Mutations in a minibinder designed against chemotaxis protein CheA

The target was chemotaxis protein CheA from Piscirickettsia, or possibly a single domain of it.

Target sequence: MNLEQDDLPYFRGECDDLINELTQSVDLLAENPKDSDTINSMFRAIHTLKGNAKIAGSVELENLCSLIEDVLEAFRQGKLEPNQKLLQLANLSIDGLKKMLDELYELKEADSAHPKLIAALRFVVQR

Starting binder sequence: SSGLSPSERQKRLDKAYKRIDKAEDKIVAAAKKEIADKKKKNGGISKKEEDKIWKNADEKAEKVYDAIMAKQ

Computed backbone of the complex, before any changes:
């Protein structure tokens, strides 16, 4: 991780806020799957988190963020429609982000997301 | 085999992931073809029928992942 020790609490605070926003947005999207404002807000949140991953030097966090961003872009373009299964995948992806952030905070680096999660996201994006 | 070096094990995993990607490409292509064929034959496809085709494709992709990774 490329962050100085003094910067870590601010990094974690911003990332936690972005995670909370994503979590709330999945709940909103479950009620209104075609809510373009919520989808756009999620896209911006994940894009910011990907930028934070780049600053921290975490390739693994950046890679997971990129896959989530691709799914959200497919929602924006109408290539995918949010449904219960895709929103469950979104929740699993948010759990993966949380775990990676905890690892970065505690261990100064994160392992890749669970390979089955990565495969599921890649499969959805290829549709 | 269990006698592989860490570098050799990573190369085998990379090949396994490439095989998964190729299999998933084929599964996606087959699902898209099934949808297109039904649209042509029946003059359209219902949302329920399209969703079932993608559900079946999702299940196939998961099974392929599990089968390939079980050999690693």
């Amino acid at each position: 991780m490329n962050l100085e020790q003094d910067d870590l609490p601010y990094f974690r605070g911003e990332c936690d806020d972005l995670i909370n926003e994503l979590t709330q947005s999945v709940d909103l999207l479950a009620e209104n799957p075609k809510d373009s404002d919520t989808i756009n807000s999620m896209f911006r949140a994940i894009h910011t988190l990907k930028g934070n991953a780049k600053i921290a030097g975490s390739v693994e966090l950046e890679n997971l963020c990129s896959l989530i961003e691709d799914v959200l872009e497919a929602f924006r373009q109408g290539k995918l429609e949010p449904n219960q299964k895709l929103l469950q995948l979104a929740n699993l992806s948010i759990d993966g982000l949380k775990k990676m952030l905890d690892e970065l905070y505690e261990l100064k680096e994160a392992d890749s997301a669970h390979p089955k999660l990565i495969a599921a996201l890649r499969f959805v994006v290829q549709r | 085999s269990s006698g592989l070096s860490p570098s050799e094990r990573q190369k085998r995993l990379d090949k396994a992931y490439k095989r998964i990607d190729k299999a998933e490409d084929k599964i996606v292509a087959a699902a898209k073809k099934e949808i297109a064929d039904k649209k042509k034959k029946n003059g359209g496809i219902s949302k329920k029928e399209e969703d079932k085709i993608w559900k079946n494709a999702d299940e196939k992709a998961e099974k392929v992942y599990d089968a390939i990774m079980a050999k690693q």

All structures and outcomes described here came from computed predictions, and none reflects a measured affinity.

The first design carried Y65V, in the binder's second helix, and was predicted to be harmless. The tyrosine had rested against target residues P115, K116 and A119 and formed a hydrogen bond to the backbone of K116. Valine kept the packing on K116 and A119, and the binder's M69 took over at P115, although its E62 lost a salt bridge to K116. A smaller nonpolar residue apparently sufficed when a neighbor covered the gap. The starting design remained the incumbent, the best so far and the basis for the next mutation.

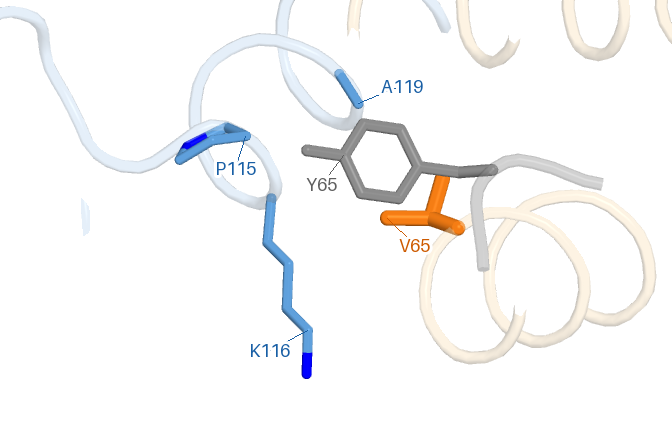
Y65V beside target residues P115, K116 and A119, with the old side chain in gray, the new one in orange and the target in blue. Here and below, any dashes link polar atoms that lie close in one sampled model; the description keeps to bonds found in a majority of the models.

D58E, also in the second helix, ranked worse than the incumbent. The aspartate had formed salt bridges with the target's K85 and R127 and packed against K85. Glutamate carries the same charge on a longer arm, which may have been awkward to accommodate in this particular binder. No reliable bound structure emerged to test that idea, and the mutation was dropped.

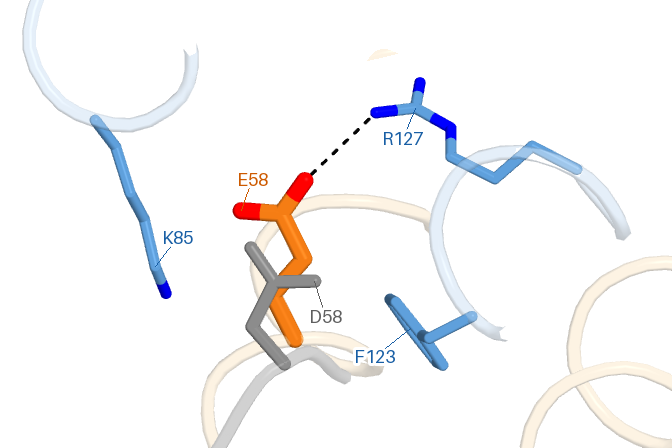
D58E with target residues K85, F123 and R127.

In the first helix, V28E left the ranking about where it was. Valine had touched the target's F123 and Q126, whereas glutamate lay against Q126 alone and hydrogen-bonded to it. Elsewhere in the binder, A57 met F123, K47 packed on E81, and E62 replaced D58 as the salt-bridge partner of K85. These exchanges seemed to cancel out, and valine stayed.

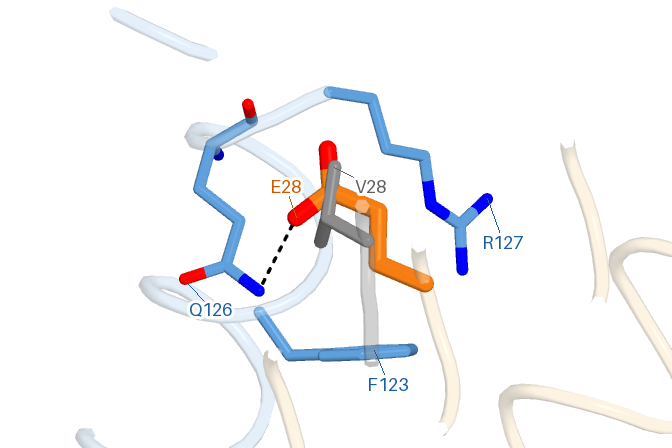
V28E with target residues F123, Q126 and R127.

V28A, at the same position, was predicted to stabilize the complex. Like glutamate, alanine gave up the target's F123 and kept Q126, while A57 gained contact with F123 and K47 with E81. This time the binder's K32 also formed a hydrogen bond to the backbone of Q126, though D58 parted from K85. The small side chain may have let the helix settle more favorably against Q126. This design became the incumbent.

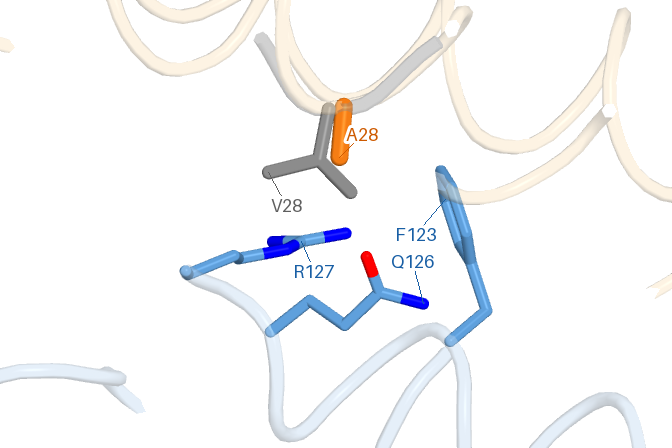
V28A with target residues F123, Q126 and R127.

With E24P, predicted affinity fell sharply. The glutamate, in the first helix, had packed against the target's F123, and the proline variant could not be placed on the target with confidence. Proline lacks the backbone amide hydrogen that a helix needs, so it probably distorted a stretch that faced the target directly. It was not kept.

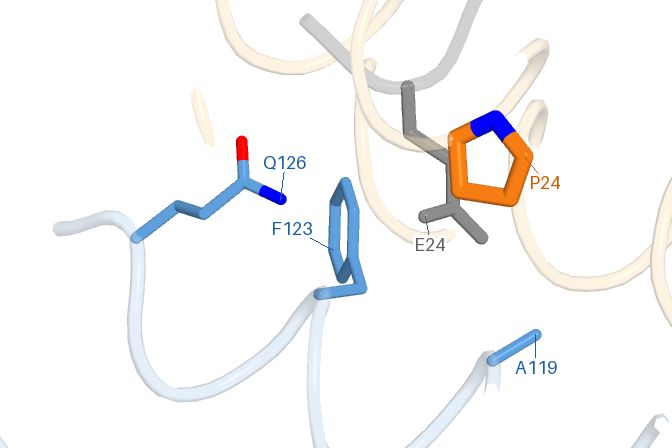
E24P with target residues A119, F123 and Q126.

D66L also ranked far below the incumbent. The aspartate, late in the second helix, had made a salt bridge with the target's K116, which leucine cannot do. The variant had no dependable binding mode. Putting a hydrophobic group beside a lysine's charge was a possible cause, but the loss could not be pinned on the salt bridge itself. Aspartate was retained.

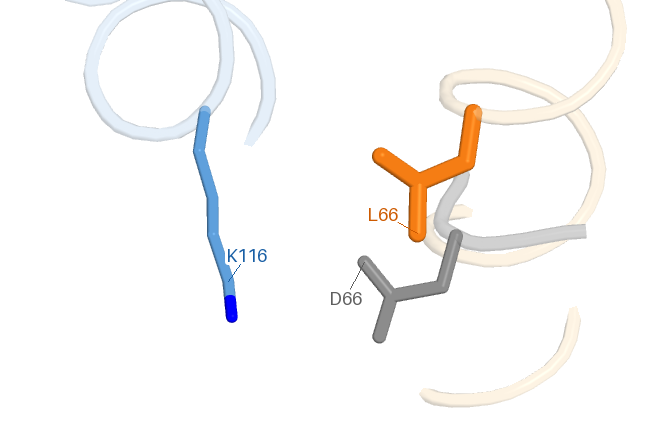
D66L with target residue K116.

D58F was expected to hurt badly. In the incumbent, this aspartate was paired with the target's R127. Phenylalanine removed the negative charge and put a bulky ring near both R127 and K85, and the prediction no longer settled on a convincing complex. Either the lost charge or the added bulk could have been responsible. The incumbent stood.

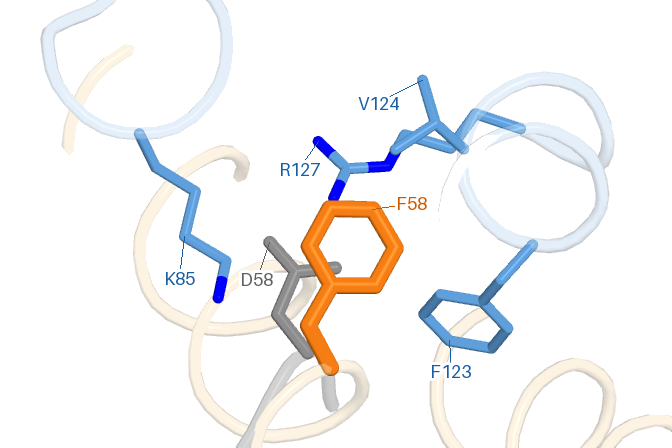
D58F, overlaid on the earlier design's pose, with target residues K85, F123, V124 and R127.

V64A, in the second helix, produced a large rise in predicted affinity. Neither valine nor alanine made steady contact with the target, so contacts at this position did not explain the gain. Elsewhere, the binder's E24 came to rest on A119 and D58 recovered its packing and salt bridge with K85, while K47 stopped packing on E81. Alanine is smaller than valine and favors helices more strongly, and it may have improved how the binder's helices sat together. The mutation joined V28A in the new incumbent.

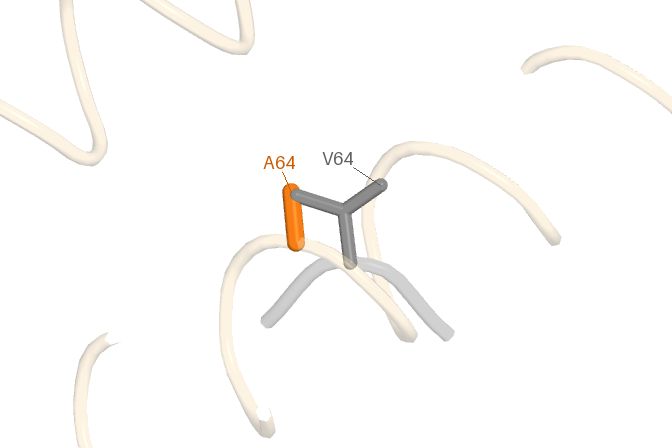
V64A, with no target residue near enough to be drawn.

Y17R, in the first helix, was predicted to be helpful. Tyrosine had leaned on the target's P115, whereas arginine laid its long side chain against I118, and the binder's D21 gained a backbone hydrogen bond with R122. In exchange, D58 no longer packed on K85, E62 no longer packed on K116, and the salt bridge between D66 and K116 disappeared, showing that it was dispensable in this setting. The binder appeared to have shifted toward I118 and R122. Arginine was carried forward, making the incumbent Y17R/V28A/V64A.

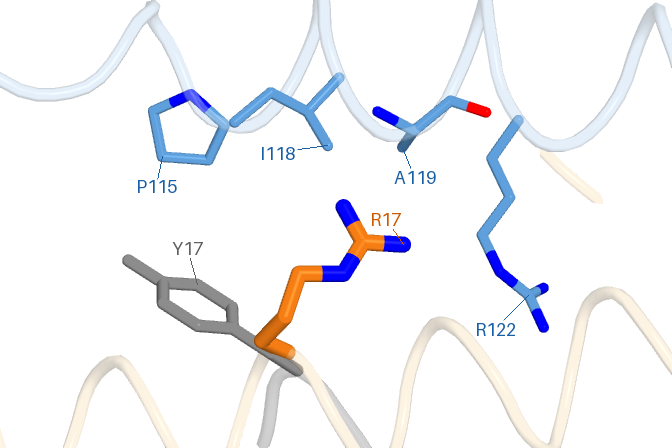
Y17R with target residues P115, I118, A119 and R122.

E24Y was predicted to destabilize the complex severely. By this stage the glutamate both packed on the target's A119 and F123 and formed a salt bridge with R122. Tyrosine preserved the packing but could not supply the charge. The binder's D21 also lost its packing and backbone hydrogen bond with R122, and R17 left I118. Renewed contacts from D58 to K85 and from E62 and D66 to K116 did not compensate. The engagement of R122 seemed to matter more than a large ring beside F123, and glutamate stayed.

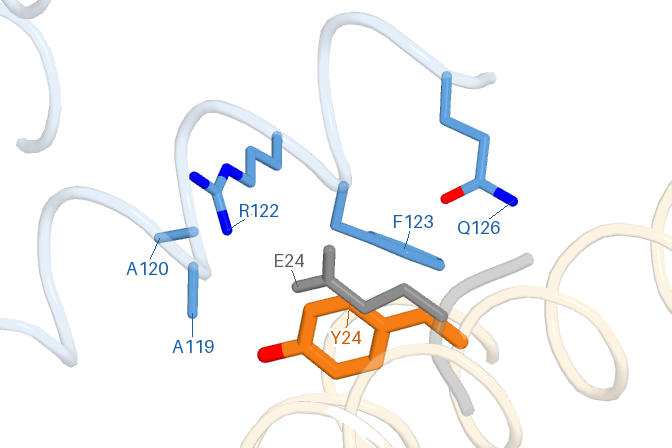
E24Y with target residues A119, A120, R122, F123 and Q126.

Y65E ranked below the incumbent. Of the tyrosine's partners on the target, P115, K116 and A119, glutamate touched only K116, without a salt bridge or the former backbone hydrogen bond. New contacts appeared early in the binder's first helix, joining R9 to the target's D111, Q10 to S112 and L13 to P115. However, E24 lost its hold on A119 and R122, and D21 its backbone hydrogen bond with R122. Since valine had been tolerated earlier, the likely problem was a charged group on a largely nonpolar patch. The mutation was discarded.

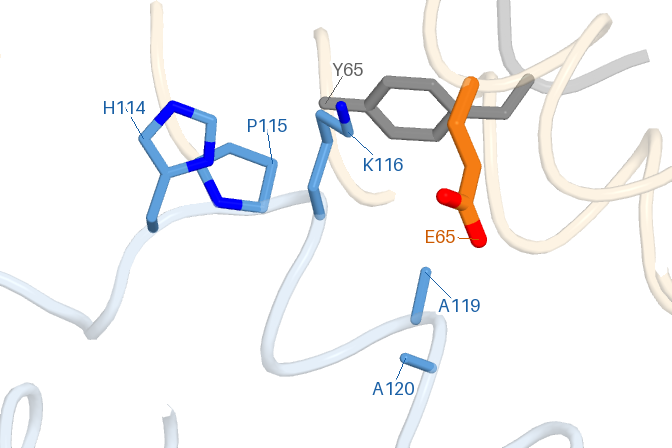
Y65E with target residues H114, P115, K116, A119 and A120.

D58E, now made in the Y17R/V28A/V64A incumbent, was predicted to be harmless. Aspartate had bridged the target's K85 and R127, while glutamate paired with K85 only, and the binder's R17 slipped off I118. The same mutation had ranked worse in the starting design, so tolerance for the longer acid evidently depended on the rest of the binder. It offered no advantage and was not adopted.

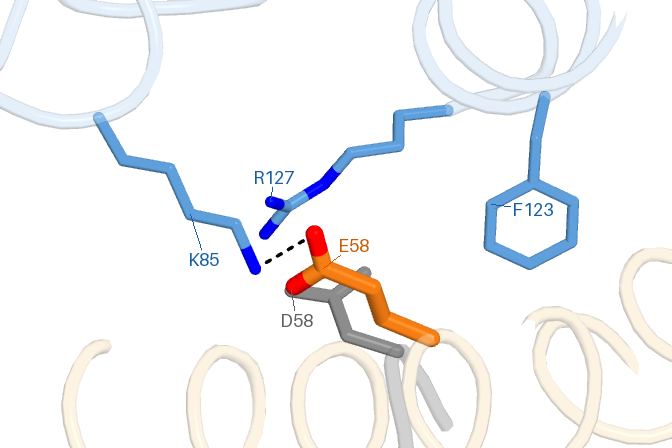
D58E with target residues K85, F123 and R127.

D21E, in the first helix, made no appreciable difference to predicted affinity. The aspartate had engaged the target's R122 through packing, a salt bridge and a backbone hydrogen bond. Glutamate kept the packing and the hydrogen bond but not the salt bridge, and the binder's R17 again lost I118. Neither of the lost contacts therefore looked essential. The incumbent was unchanged.

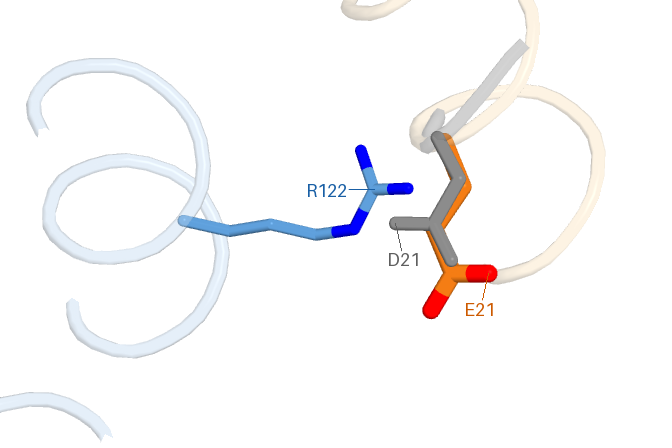
D21E with target residue R122.

Y65K was expected to do considerable harm. It replaced the ring that covered the target's P115, K116 and A119 with a flexible, positively charged chain, and no trustworthy placement of the binder was found. Lysine presumably suited the nonpolar patch poorly and may also have been repelled by K116. Tyrosine was retained.

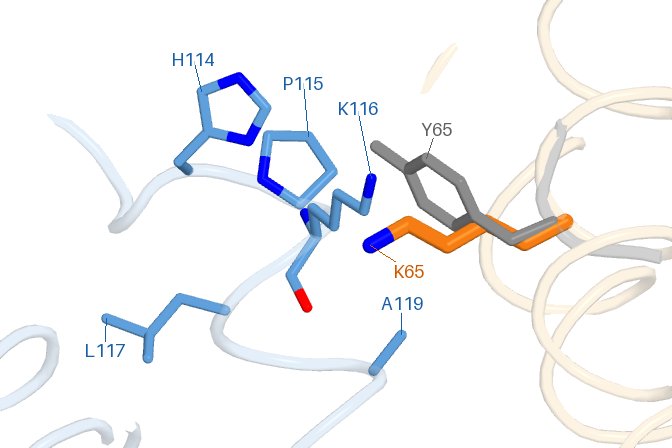
Y65K, overlaid on the earlier design's pose, with target residues H114, P115, K116, L117 and A119.

Predicted affinity fell with D21S. Where aspartate had packed against the target's R122 and bonded to it, the short, neutral serine made only glancing contact. Taken with the tolerance of glutamate, this suggested that the position needed enough reach to lie against R122, perhaps helped by a negative charge even without a direct salt bridge. Serine was not carried forward.

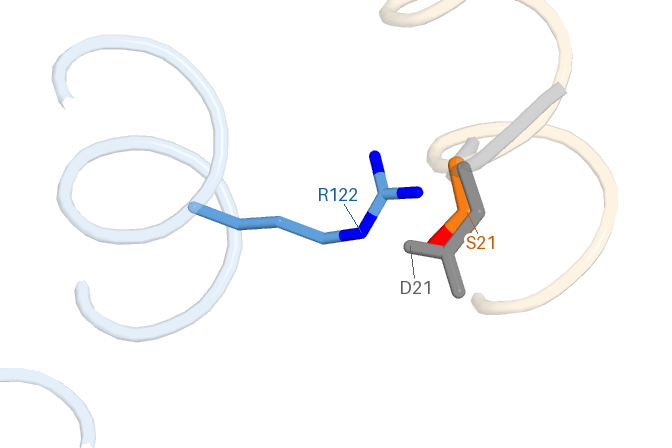
D21S with target residue R122.

Y65R ranked much worse than the incumbent and, like the lysine variant, yielded no credible complex. Arginine's size and flat end group evidently could not stand in for tyrosine on the target's P115, K116 and A119. Across the variants at this position, a small nonpolar residue had been tolerated, an acid had hurt and both bases had hurt more, as would be expected of a nonpolar patch bordered by a lysine. The incumbent stood.

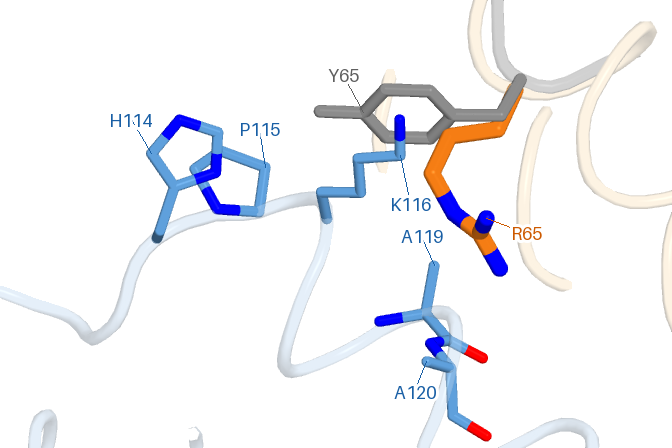
Y65R, overlaid on the earlier design's pose, with target residues H114, P115, K116, A119 and A120.

R17F was predicted to be very harmful. Phenylalanine abandoned the target's I118 for P115, where the original tyrosine had sat. The binder's E62 and D66 returned to K116, D58 packed on K85 but lost its salt bridge there, and D21 lost its backbone hydrogen bond with R122. This largely reversed the changes seen with Y17R, suggesting that an aromatic ring here drew the binder into a less favorable arrangement. Arginine was kept.

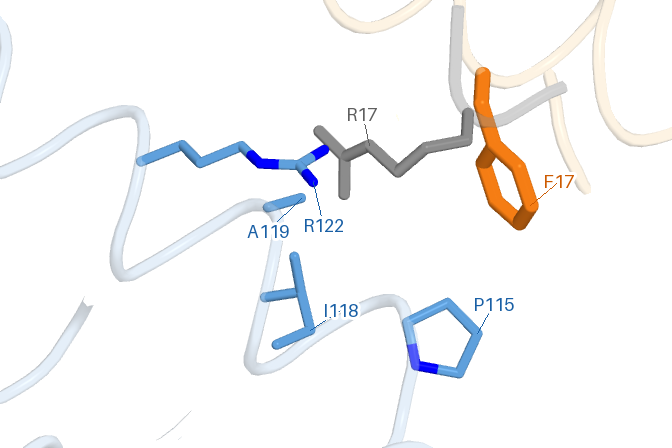
R17F with target residues P115, I118, A119 and R122.

The best design overall was Y17R/V28A/V64A, which ranked far above the starting binder and had a confidently predicted interface.

Final binder sequence: SSGLSPSERQKRLDKARKRIDKAEDKIAAAAKKEIADKKKKNGGISKKEEDKIWKNADEKAEKAYDAIMAKQ

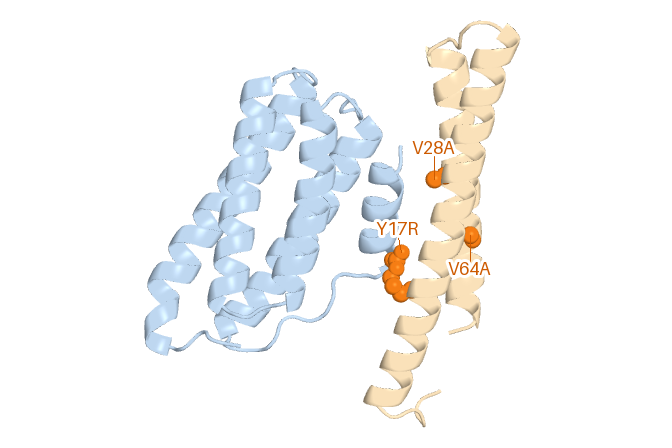
The whole final complex, with the target in pale blue, the binder in pale orange and the side chains that differ from the start as orange spheres.

The predictions favored a binder that covered the nonpolar parts of the target helix running from P115 to Q126 and met the nearby basic residues with acids. The target's F123 was surrounded by binder residues E24, I27, A57 and A61, while R122 was held by D21, E24 and D25. Of these, position 24 did best with glutamate, and position 21 accepted either acid. Aspartate was the safest choice at 58, between the target's K85 and R127, with W54 and K32 also resting on R127. Position 65 called for an uncharged side chain, tyrosine or valine, against the P115, K116 and A119 patch. Arginine was preferred at 17, near I118, and alanine both at 28, against Q126, and at 64, away from direct contact.

The predictions disfavored charge at 65, especially positive charge, aromatic rings at 17, 24 and 58, proline at 24, serine at 21 and leucine at 66. Extra contacts with the target's K116 were a poor trade whenever they came with a looser modelled hold on R122.